# Questions for a nanobody on carbonyl reductase

The target is carbonyl reductase [NADPH] 1 from *Lygus hesperus*, possibly one domain of it.

Target sequence: MPGAPEPLELQVVETLKTNYYALKNVCNALFPLLRPHARVVTLSSIAGHLERMVPGEELRKKFADPDLTEEKLDQLMQDFVRDVKDGSYKEKGWPTVPYTAYAVSKVAASALTRIQHQRFLKDPREDIVINHVHPGYVDTDLVGHQGPLTTDQGAEAPVYAALLPANCKSPRGDFIWHTKEIVDWVNGPCPSAW

Starting nanobody, numbered straight along the chain: QVQLVESGGGSVQAGGSLRLSCAASGSGFMTIIMGWYRQAPGKQRELVAAIDFSGSTKYADFVKGRFTISRDNAKNTVYLQMNSLKPEDTAVYYCKATMIPLSGGGRADDYWGQGTQVTVSS

In silico complex, binder last:
Amino acid sequence: MPGAPEPLELQVVETLKTNYYALKNVCNALFPLLRPHARVVTLSSIAGHLERMVPGEELRKKFADPDLTEEKLDQLMQDFVRDVKDGSYKEKGWPTVPYTAYAVSKVAASALTRIQHQRFLKDPREDIVINHVHPGYVDTDLVGHQGPLTTDQGAEAPVYAALLPANCKSPRGDFIWHTKEIVDWVNGPCPSAW
Amino acid sequence: QVQLVESGGGSVQAGGSLRLSCAASGSGFMTIIMGWYRQAPGKQRELVAAIDFSGSTKYADFVKGRFTISRDNAKNTVYLQMNSLKPEDTAVYYCKATMIPLSGGGRADDYWGQGTQVTVSS
Repeated sequence: MPGAPEPLELQVVETLKTNYYALKNVCNALFPLLRPHARVVTLSSIAGHLERMVPGEELRKKFADPDLTEEKLDQLMQDFVRDVKDGSYKEKGWPTVPYTAYAVSKVAASALTRIQHQRFLKDPREDIVINHVHPGYVDTDLVGHQGPLTTDQGAEAPVYAALLPANCKSPRGDFIWHTKEIVDWVNGPCPSAW
Repeated sequence: QVQLVESGGGSVQAGGSLRLSCAASGSGFMTIIMGWYRQAPGKQRELVAAIDFSGSTKYADFVKGRFTISRDNAKNTVYLQMNSLKPEDTAVYYCKATMIPLSGGGRADDYWGQGTQVTVSS
């Protein structure tokens, strides 16, 4: 129906299916095929920053747990669906923005990247690096630029992360801003969009 | 499709106050930056104030602490509180939003409101 928004319950299920579960399925299918020195870049978002987007301190602790597993992350996604369905998600500390489903899906994509990084550290294939990247949405030139990034500008950080030199020590498992800087995903501060 | 609906313009005496608001309606977008621009007759459109989704703000030099931009992310709405208004603030004020589509890999794009007149008499 044109102009009628989907119920939030359906938005959440569909958004997680696309942005989290499908991502995880692609990773599971492709990661066995990676060669040593592979570079994996997961596209996250400014809306995927944990400290900025998740108001609940207890939820942030769960996402930030260095021992978080895929199983526990899946449970957190199921908890979000339940909390939306029963109307308690705001009180439980989930994002209150209209795009809460998108934000949670991107937080989950970043959390998954952190889990996969830990897994690659133990992988017998050497030097596989995964990072999560916010590619940017606004030209950040300090002089008066206020429009969307060009296609080349939006690719700069993902390409940087994809071409990291062999045996780089950093970034690894990190949240990379469109400026190529590492951002503290857990504690912030989340940089401005400028 | 996205619409920006502005309100709060009008006429006021010098030294007075007005509060502008701009609501972004529609679904399937995240607003990254919202802001206000103004255009006086015979002049080019100029930035007044902008705020990003995290609350970081920028102001034009001519504002000099008289205007305050704020945002309600839950309502997708931006406000401009204008105090100590001067006749030189007379202009059409436009809301601008930079938004990204949520439904897939589309680019961010800019949207403009139709403008609201602010008139400050001596």

The structures here are computed models, and every outcome is a predicted change in binding; nothing has been measured.

## CDR3 beside Y137

What happens when one greasy side chain replaces another in CDR3, with I to L at position 100?

Prediction: the variant comes out level with the parent, so the starting design remains the parent. I100 lies against the target's Y137, and L100 does the same. The likely reason is that the two side chains are alike in size and greasiness.

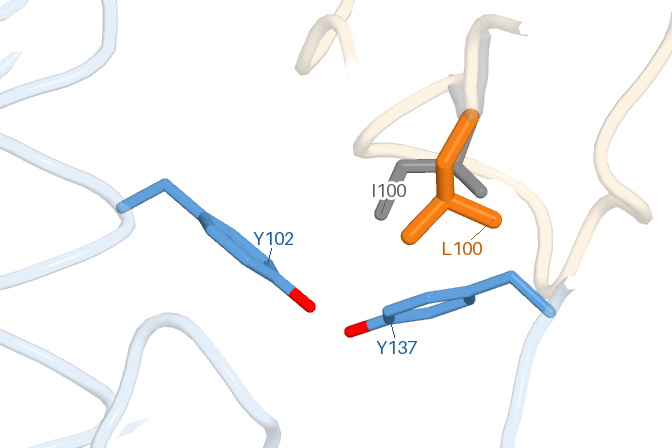
I to L at position 100, with the old side chain in gray, the new one in orange and the target's Y102 and Y137 in blue. In every panel, a dashed line is a polar contact in that particular model; a bond that most other predictions lack is treated as absent in the text.

## CDR2 near R52, and the flanks of CDR3

Now two mutations together: S to Q at position 54 in CDR2, and R to T at position 107 in CDR3. Does a longer polar side chain help at 54?

Prediction: the variant comes out behind, and the parent stays. S54 rests against the target's R52, while Q54 only grazes it. Position 107 has no steady contact before or after. The whole pose shifts, and binder residue D52 loses its touch on S192 and A193. Perhaps the bulkier Q54 fits poorly here, but the pair does not isolate it.

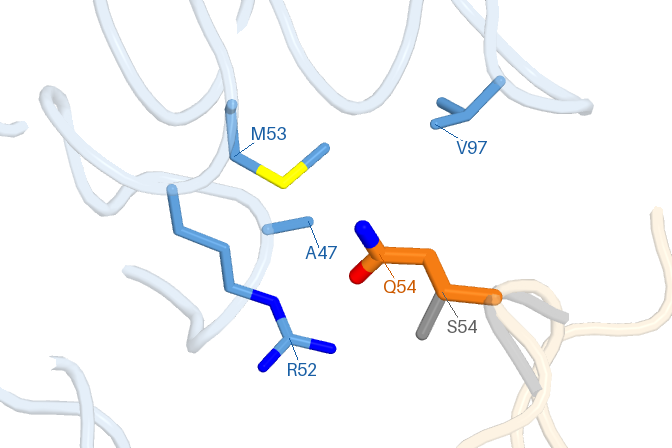
S to Q at position 54, with the old binder laid onto the new pose, near the target's A47, R52, M53 and V97.

What if the charge at 107 gives way to an aromatic ring, R to Y, while S becomes D at position 27 in CDR1?

Prediction: this one also comes out behind, leaving the parent as it was. D27 grazes the target's P5 just as S27 does, and Y107 finds no steady partner, like R107 before it. The pose moves, and two contacts vanish: the hydrogen bond from binder Y37 to the target's Q146, and A108 against P148. Are those losses the cause? Keep the question open for the next variant.

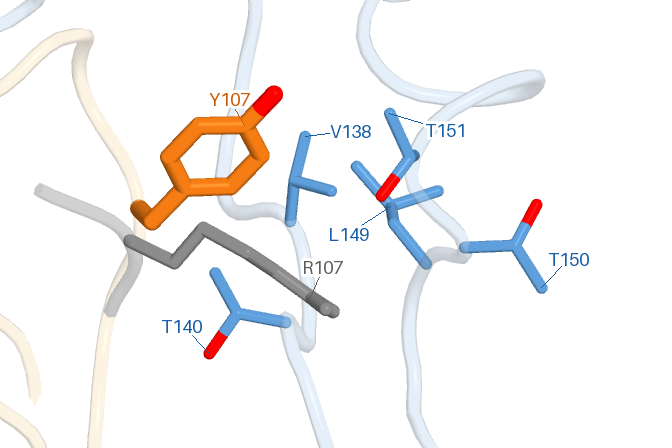
R to Y at position 107, near the target's V138, T140, L149, T150 and T151.

Can a greasy residue replace a charged one at the start of CDR3, with K to I at position 96?

Prediction: level with the parent, which is kept. K96 only brushes the target's Q146 and G147, whereas I96 settles against L142, greasy against greasy. Yet the same two contacts, Y37 with Q146 and A108 with P148, disappear here too. Their loss alone therefore explains little about the previous variant; the new contact with L142 may offset it here.

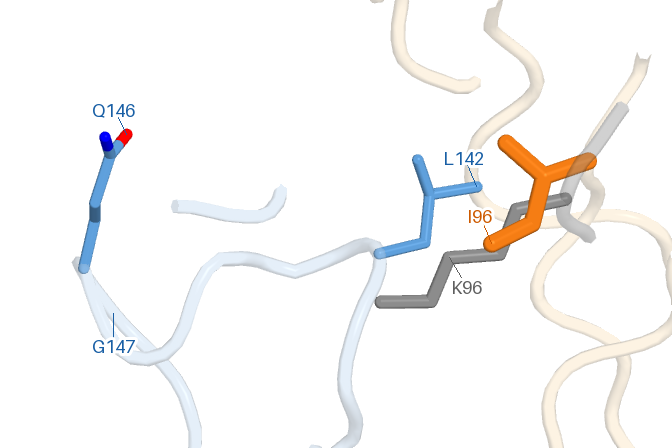
K to I at position 96, near the target's L142, Q146 and G147.

## CDR1 and CDR2 around I46 and Y99

The target offers a positive charge at R52. Should CDR2 answer it with a negative one? Try F to D at position 53, along with S to V at position 27.

Prediction: the variant comes out behind, and the parent holds. F53 covers the target's I46, R52 and M53. D53 does form a salt bridge with R52 and a hydrogen bond to Y99, and neighboring D52 gains a salt bridge with R52 as well. V27 adds contacts with G3, A4 and P5. Still, the pose shifts. One inference is that the new charge pairing does not repay the lost greasy cover over I46 and M53, though V27 is changed too.

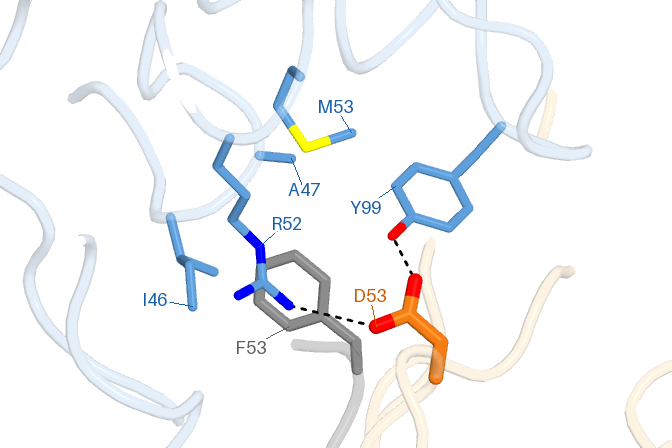
F to D at position 53, near the target's I46, A47, R52, M53 and Y99.

How about three mutations at once: I to L at position 33 in CDR1, and K to T at 96 and I to P at 100 in CDR3?

Prediction: it comes out behind, with no change of parent. I33 touches the target's V138, A193 and W194; L33 touches Y137, L142 and W194. T96 merely grazes L142, and P100 trades Y137 for Y102. The pose shifts, and binder S56 keeps only a backbone hydrogen bond to W194 in place of its packing there. With so much moving, no single mutation can be blamed.

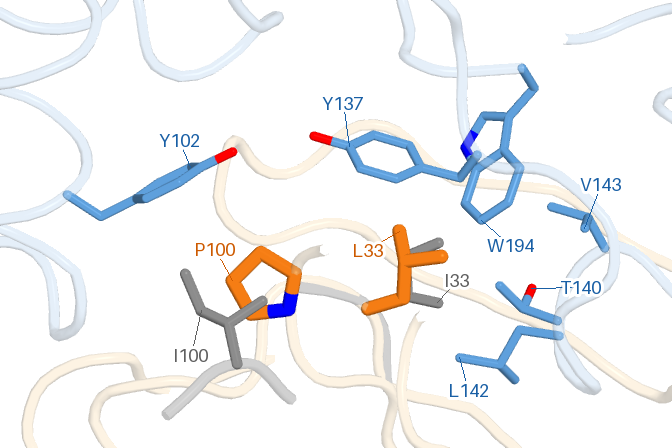
I to L at position 33 and I to P at position 100, with the old binder laid onto the new pose, near the target's Y102, Y137, T140, L142, V143 and W194.

What does a rigid, less polar residue do in CDR1, with T to P at position 31?

Prediction: the variant comes out ahead and becomes the new parent. T31 has no steady contact; P31 lies against the target's Y99. Binder N76, in the framework, also gains a touch on P98. Proline's greasy surface probably suits an aromatic ring. The gain comes even though Y37 loses its bond to Q146 and A108 its contact with P148.

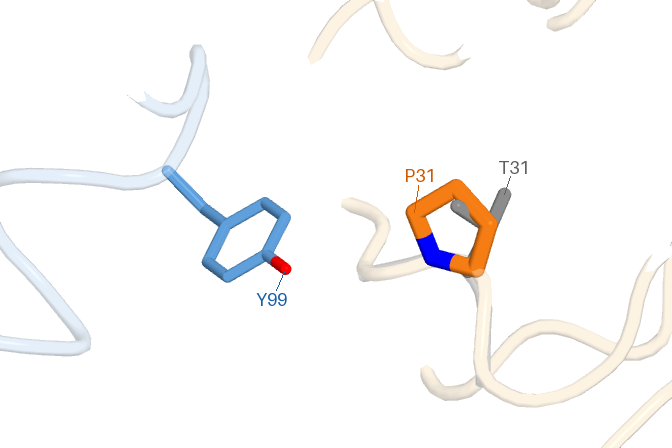
T to P at position 31, near the target's Y99.

Would proline also work in CDR2? This variant pairs S to P at position 54 with I to L at position 100.

Prediction: ahead again, and both mutations are carried into the new parent. S54 grazes the target's R52 and S192, while P54 rests against I46. Its neighbor F53 gains contact with M53 and Y99. L100 keeps I100's place against Y137. The swap at 100 is level when made alone in the starting design, so position 54 is the likelier source, but the pair does not prove it.

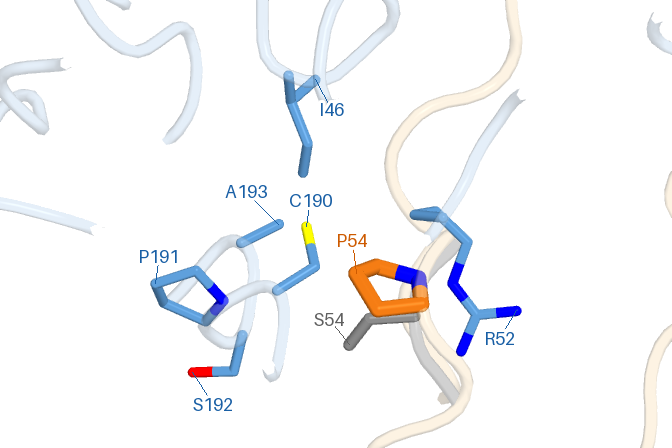
S to P at position 54, near the target's I46, R52, C190, P191, S192 and A193.

## CDR3 from Y102 to D141

Is the negative charge near the end of CDR3 needed? Try D to S at position 110.

Prediction: the two come out level, and the parent is retained. D110 grazes the target's Q146, G147 and P148; S110 sits against D141, and binder D109 gains a hydrogen bond to T140. Losing a charge that makes only slight contact seems to cost little.

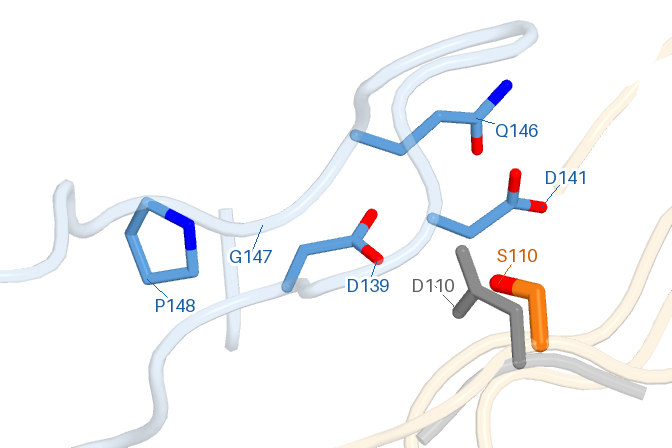
D to S at position 110, near the target's D139, D141, Q146, G147 and P148.

Can position 100 take a positive charge, L to R, while A becomes the larger L at position 108?

Prediction: the variant comes out behind, so neither mutation is kept. R100 still touches the target's Y137 and adds a hydrogen bond to Y102. L108 meets Y137, as A108 does. Elsewhere, P54 gains C190 and S56 loses its packing on W194. A charge placed among greasy contacts may cost more than one hydrogen bond returns, though the pair leaves that unproven.

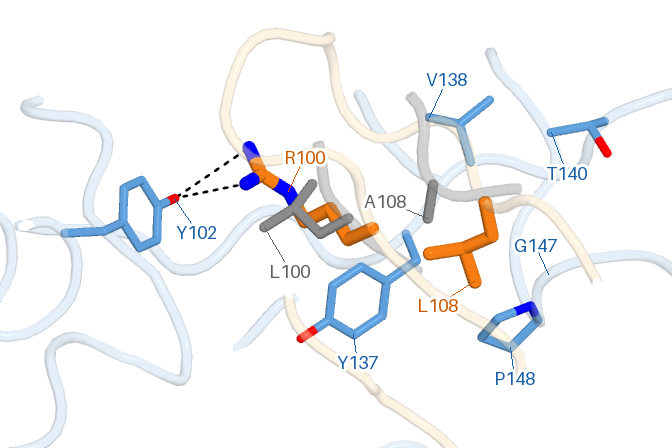
A to L at position 108 and L to R at position 100, near the target's Y102, Y137, V138, T140, G147 and P148.

What if R100 comes instead with two CDR2 mutations, P to S at 54 and S to T at 56?

Prediction: behind once more, and the parent stands. S54 gives up P54's contact with the target's I46 for a backbone hydrogen bond to R52. T56 touches S192 and W194 and bonds to W194 through its backbone. R100 bonds to Y102 but no longer covers Y137. Less greasy contact at 54 and 100 is a plausible cause, shared between them.

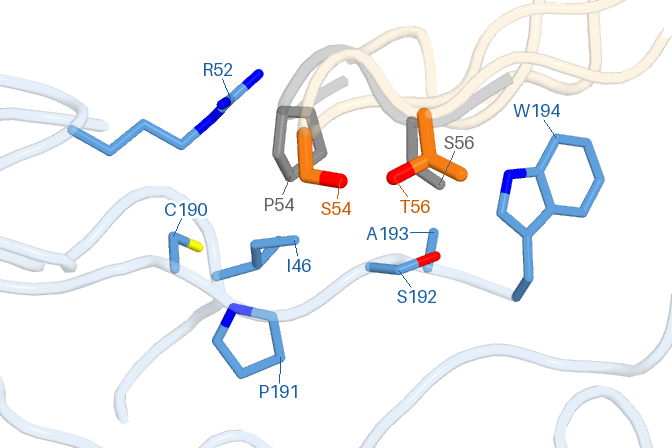
P to S at position 54 and S to T at position 56, near the target's I46, R52, C190, P191, S192, A193 and W194.

## CDR2 against S192, A193 and W194

Does an acid one carbon longer do the same job? Here D becomes E at position 52, and T becomes V at position 98 in CDR3.

Prediction: the variant comes out far behind, and the parent is unchanged. E52 keeps the hydrogen bond to the backbone of the target's A193 and its touch on S192, but loses its packing on A193 and W194. V98 drops T98's slight contact with V138 and Q146. The pose shifts, and I32 leaves Y137. Since the charge is the same, the extra length at 52 is a reasonable suspect.

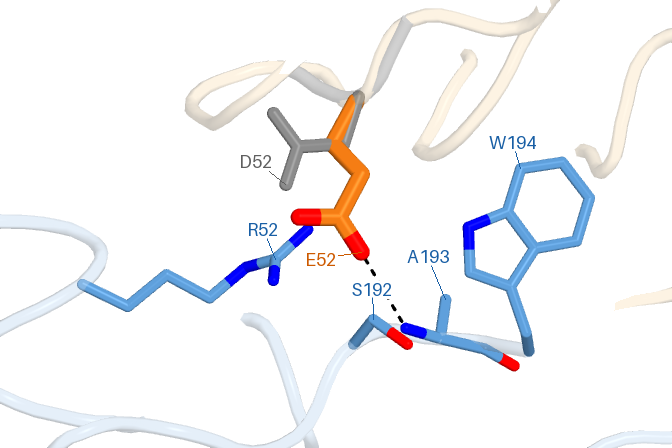
D to E at position 52, with the old binder laid onto the new pose, near the target's R52, S192, A193 and W194.

Could V serve as well as P at position 31, with S to T at position 56 alongside?

Prediction: far behind, so P31 and S56 remain in the parent. V31 only skims the target's Y99, where P31 lies firmly against it. T56 touches S192 and W194 but lacks S56's hydrogen bond to W194. The pose shifts too. Either lost contact could matter, and the pair cannot separate them.

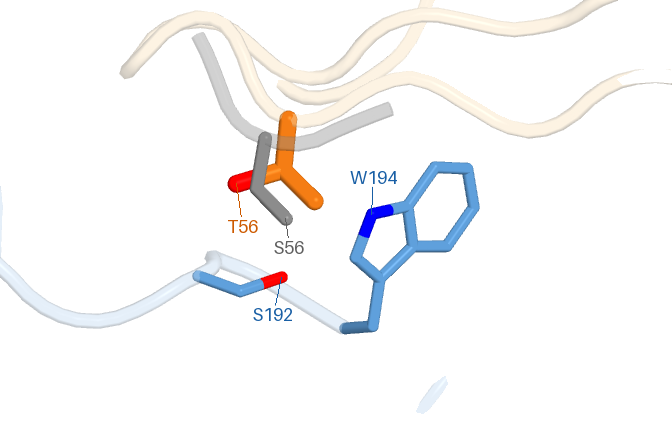
S to T at position 56, near the target's S192 and W194.

## CDR1 and CDR3 across Y99, Y102 and Y137

Do more contacts mean a better design? Try M to Y at position 30, K to I at 96 and L to M at 102.

Prediction: the variant comes out behind, and the parent persists. Yet Y30 keeps the target's A47 and Y99 and adds Y102, I96 gains L142, and M102 adds Y99 to Y102. The pose shifts. These contacts do not explain the result, a reminder that a longer contact list is not a better prediction.

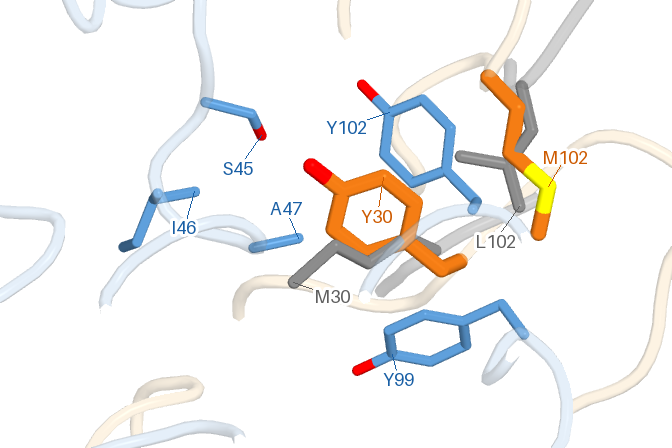
M to Y at position 30 and L to M at position 102, near the target's S45, I46, A47, Y99 and Y102.

Next, three CDR3 mutations: M to I at position 99, G to N at 106 and A to L at 108. Can they work together?

Prediction: the variant comes out ahead, and all three enter the new parent. Position 99 has no steady contact either way. G106 has none, but N106 bonds to the backbone of the target's G136, touches Y137 and shares a backbone-to-backbone hydrogen bond with V138. L108 covers Y137 and P148, with backbone pairing to V138 and T140. The added polar and greasy contacts probably help jointly, even with D110 now close to the like charge of D139.

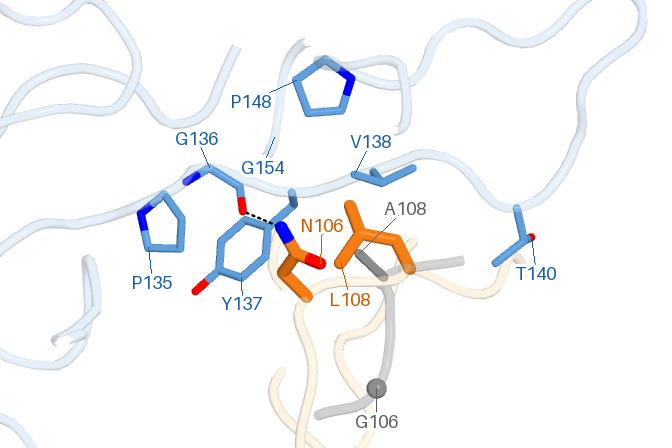
A to L at position 108 and G to N at position 106, near the target's P135, G136, Y137, V138, T140, P148 and G154.

With that parent, does position 33 accept I to L on its own?

Prediction: it comes out behind, and I33 stays. Both side chains lie against the target's W194, though binder A74 loses its touch on T96. Since size and greasiness barely differ, side-chain shape may be what matters.

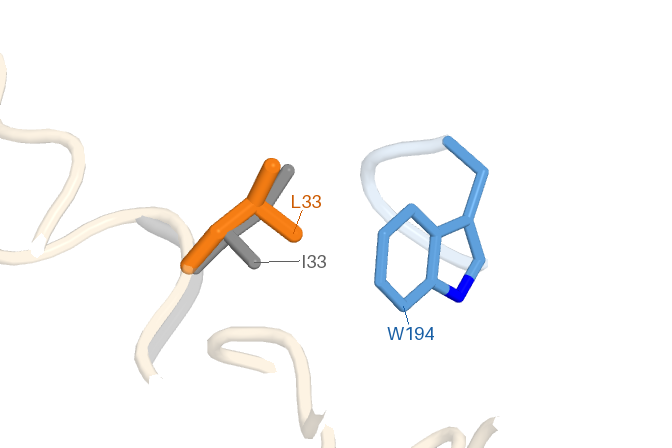
I to L at position 33, near the target's W194.

The overall best is therefore the parent carrying P31, P54, I99, L100, N106 and L108, predicted to be far ahead of the starting design.

Best design: QVQLVESGGGSVQAGGSLRLSCAASGSGFMPIIMGWYRQAPGKQRELVAAIDFPGSTKYADFVKGRFTISRDNAKNTVYLQMNSLKPEDTAVYYCKATILPLSGGNRLDDYWGQGTQVTVSS

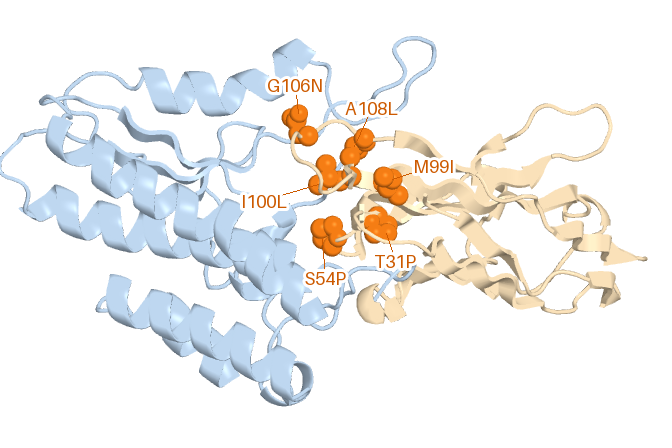
The whole final complex, with the target in pale blue, the binder in pale orange and the side chains that differ from the start as orange spheres.

## What this target wants from a binder

The predictions favor greasy, well-fitted contact around the target's I46, M53 and Y99. Proline at 31 has the clearest support, since it comes out ahead alone. Proline at 54 is favored too, though always tested in company, and F53 looks better than an acid there.

Around W194, they favor I33 over L, and a short acid at 52 and a small S at 56; the last two rest on combined mutations. Along Y137, position 100 suits I or L, while both variants with R there fall behind. N106 and L108 appear to add useful hydrogen bonds and cover, but their credit is shared, and L108 also sits in a variant that falls behind alongside R100.

Positions 96 and 110 look tolerant, each judged by a single mutation in an earlier parent. What to avoid, then, is trading greasy cover for charge, lengthening D52, or counting contacts as if each were a gain.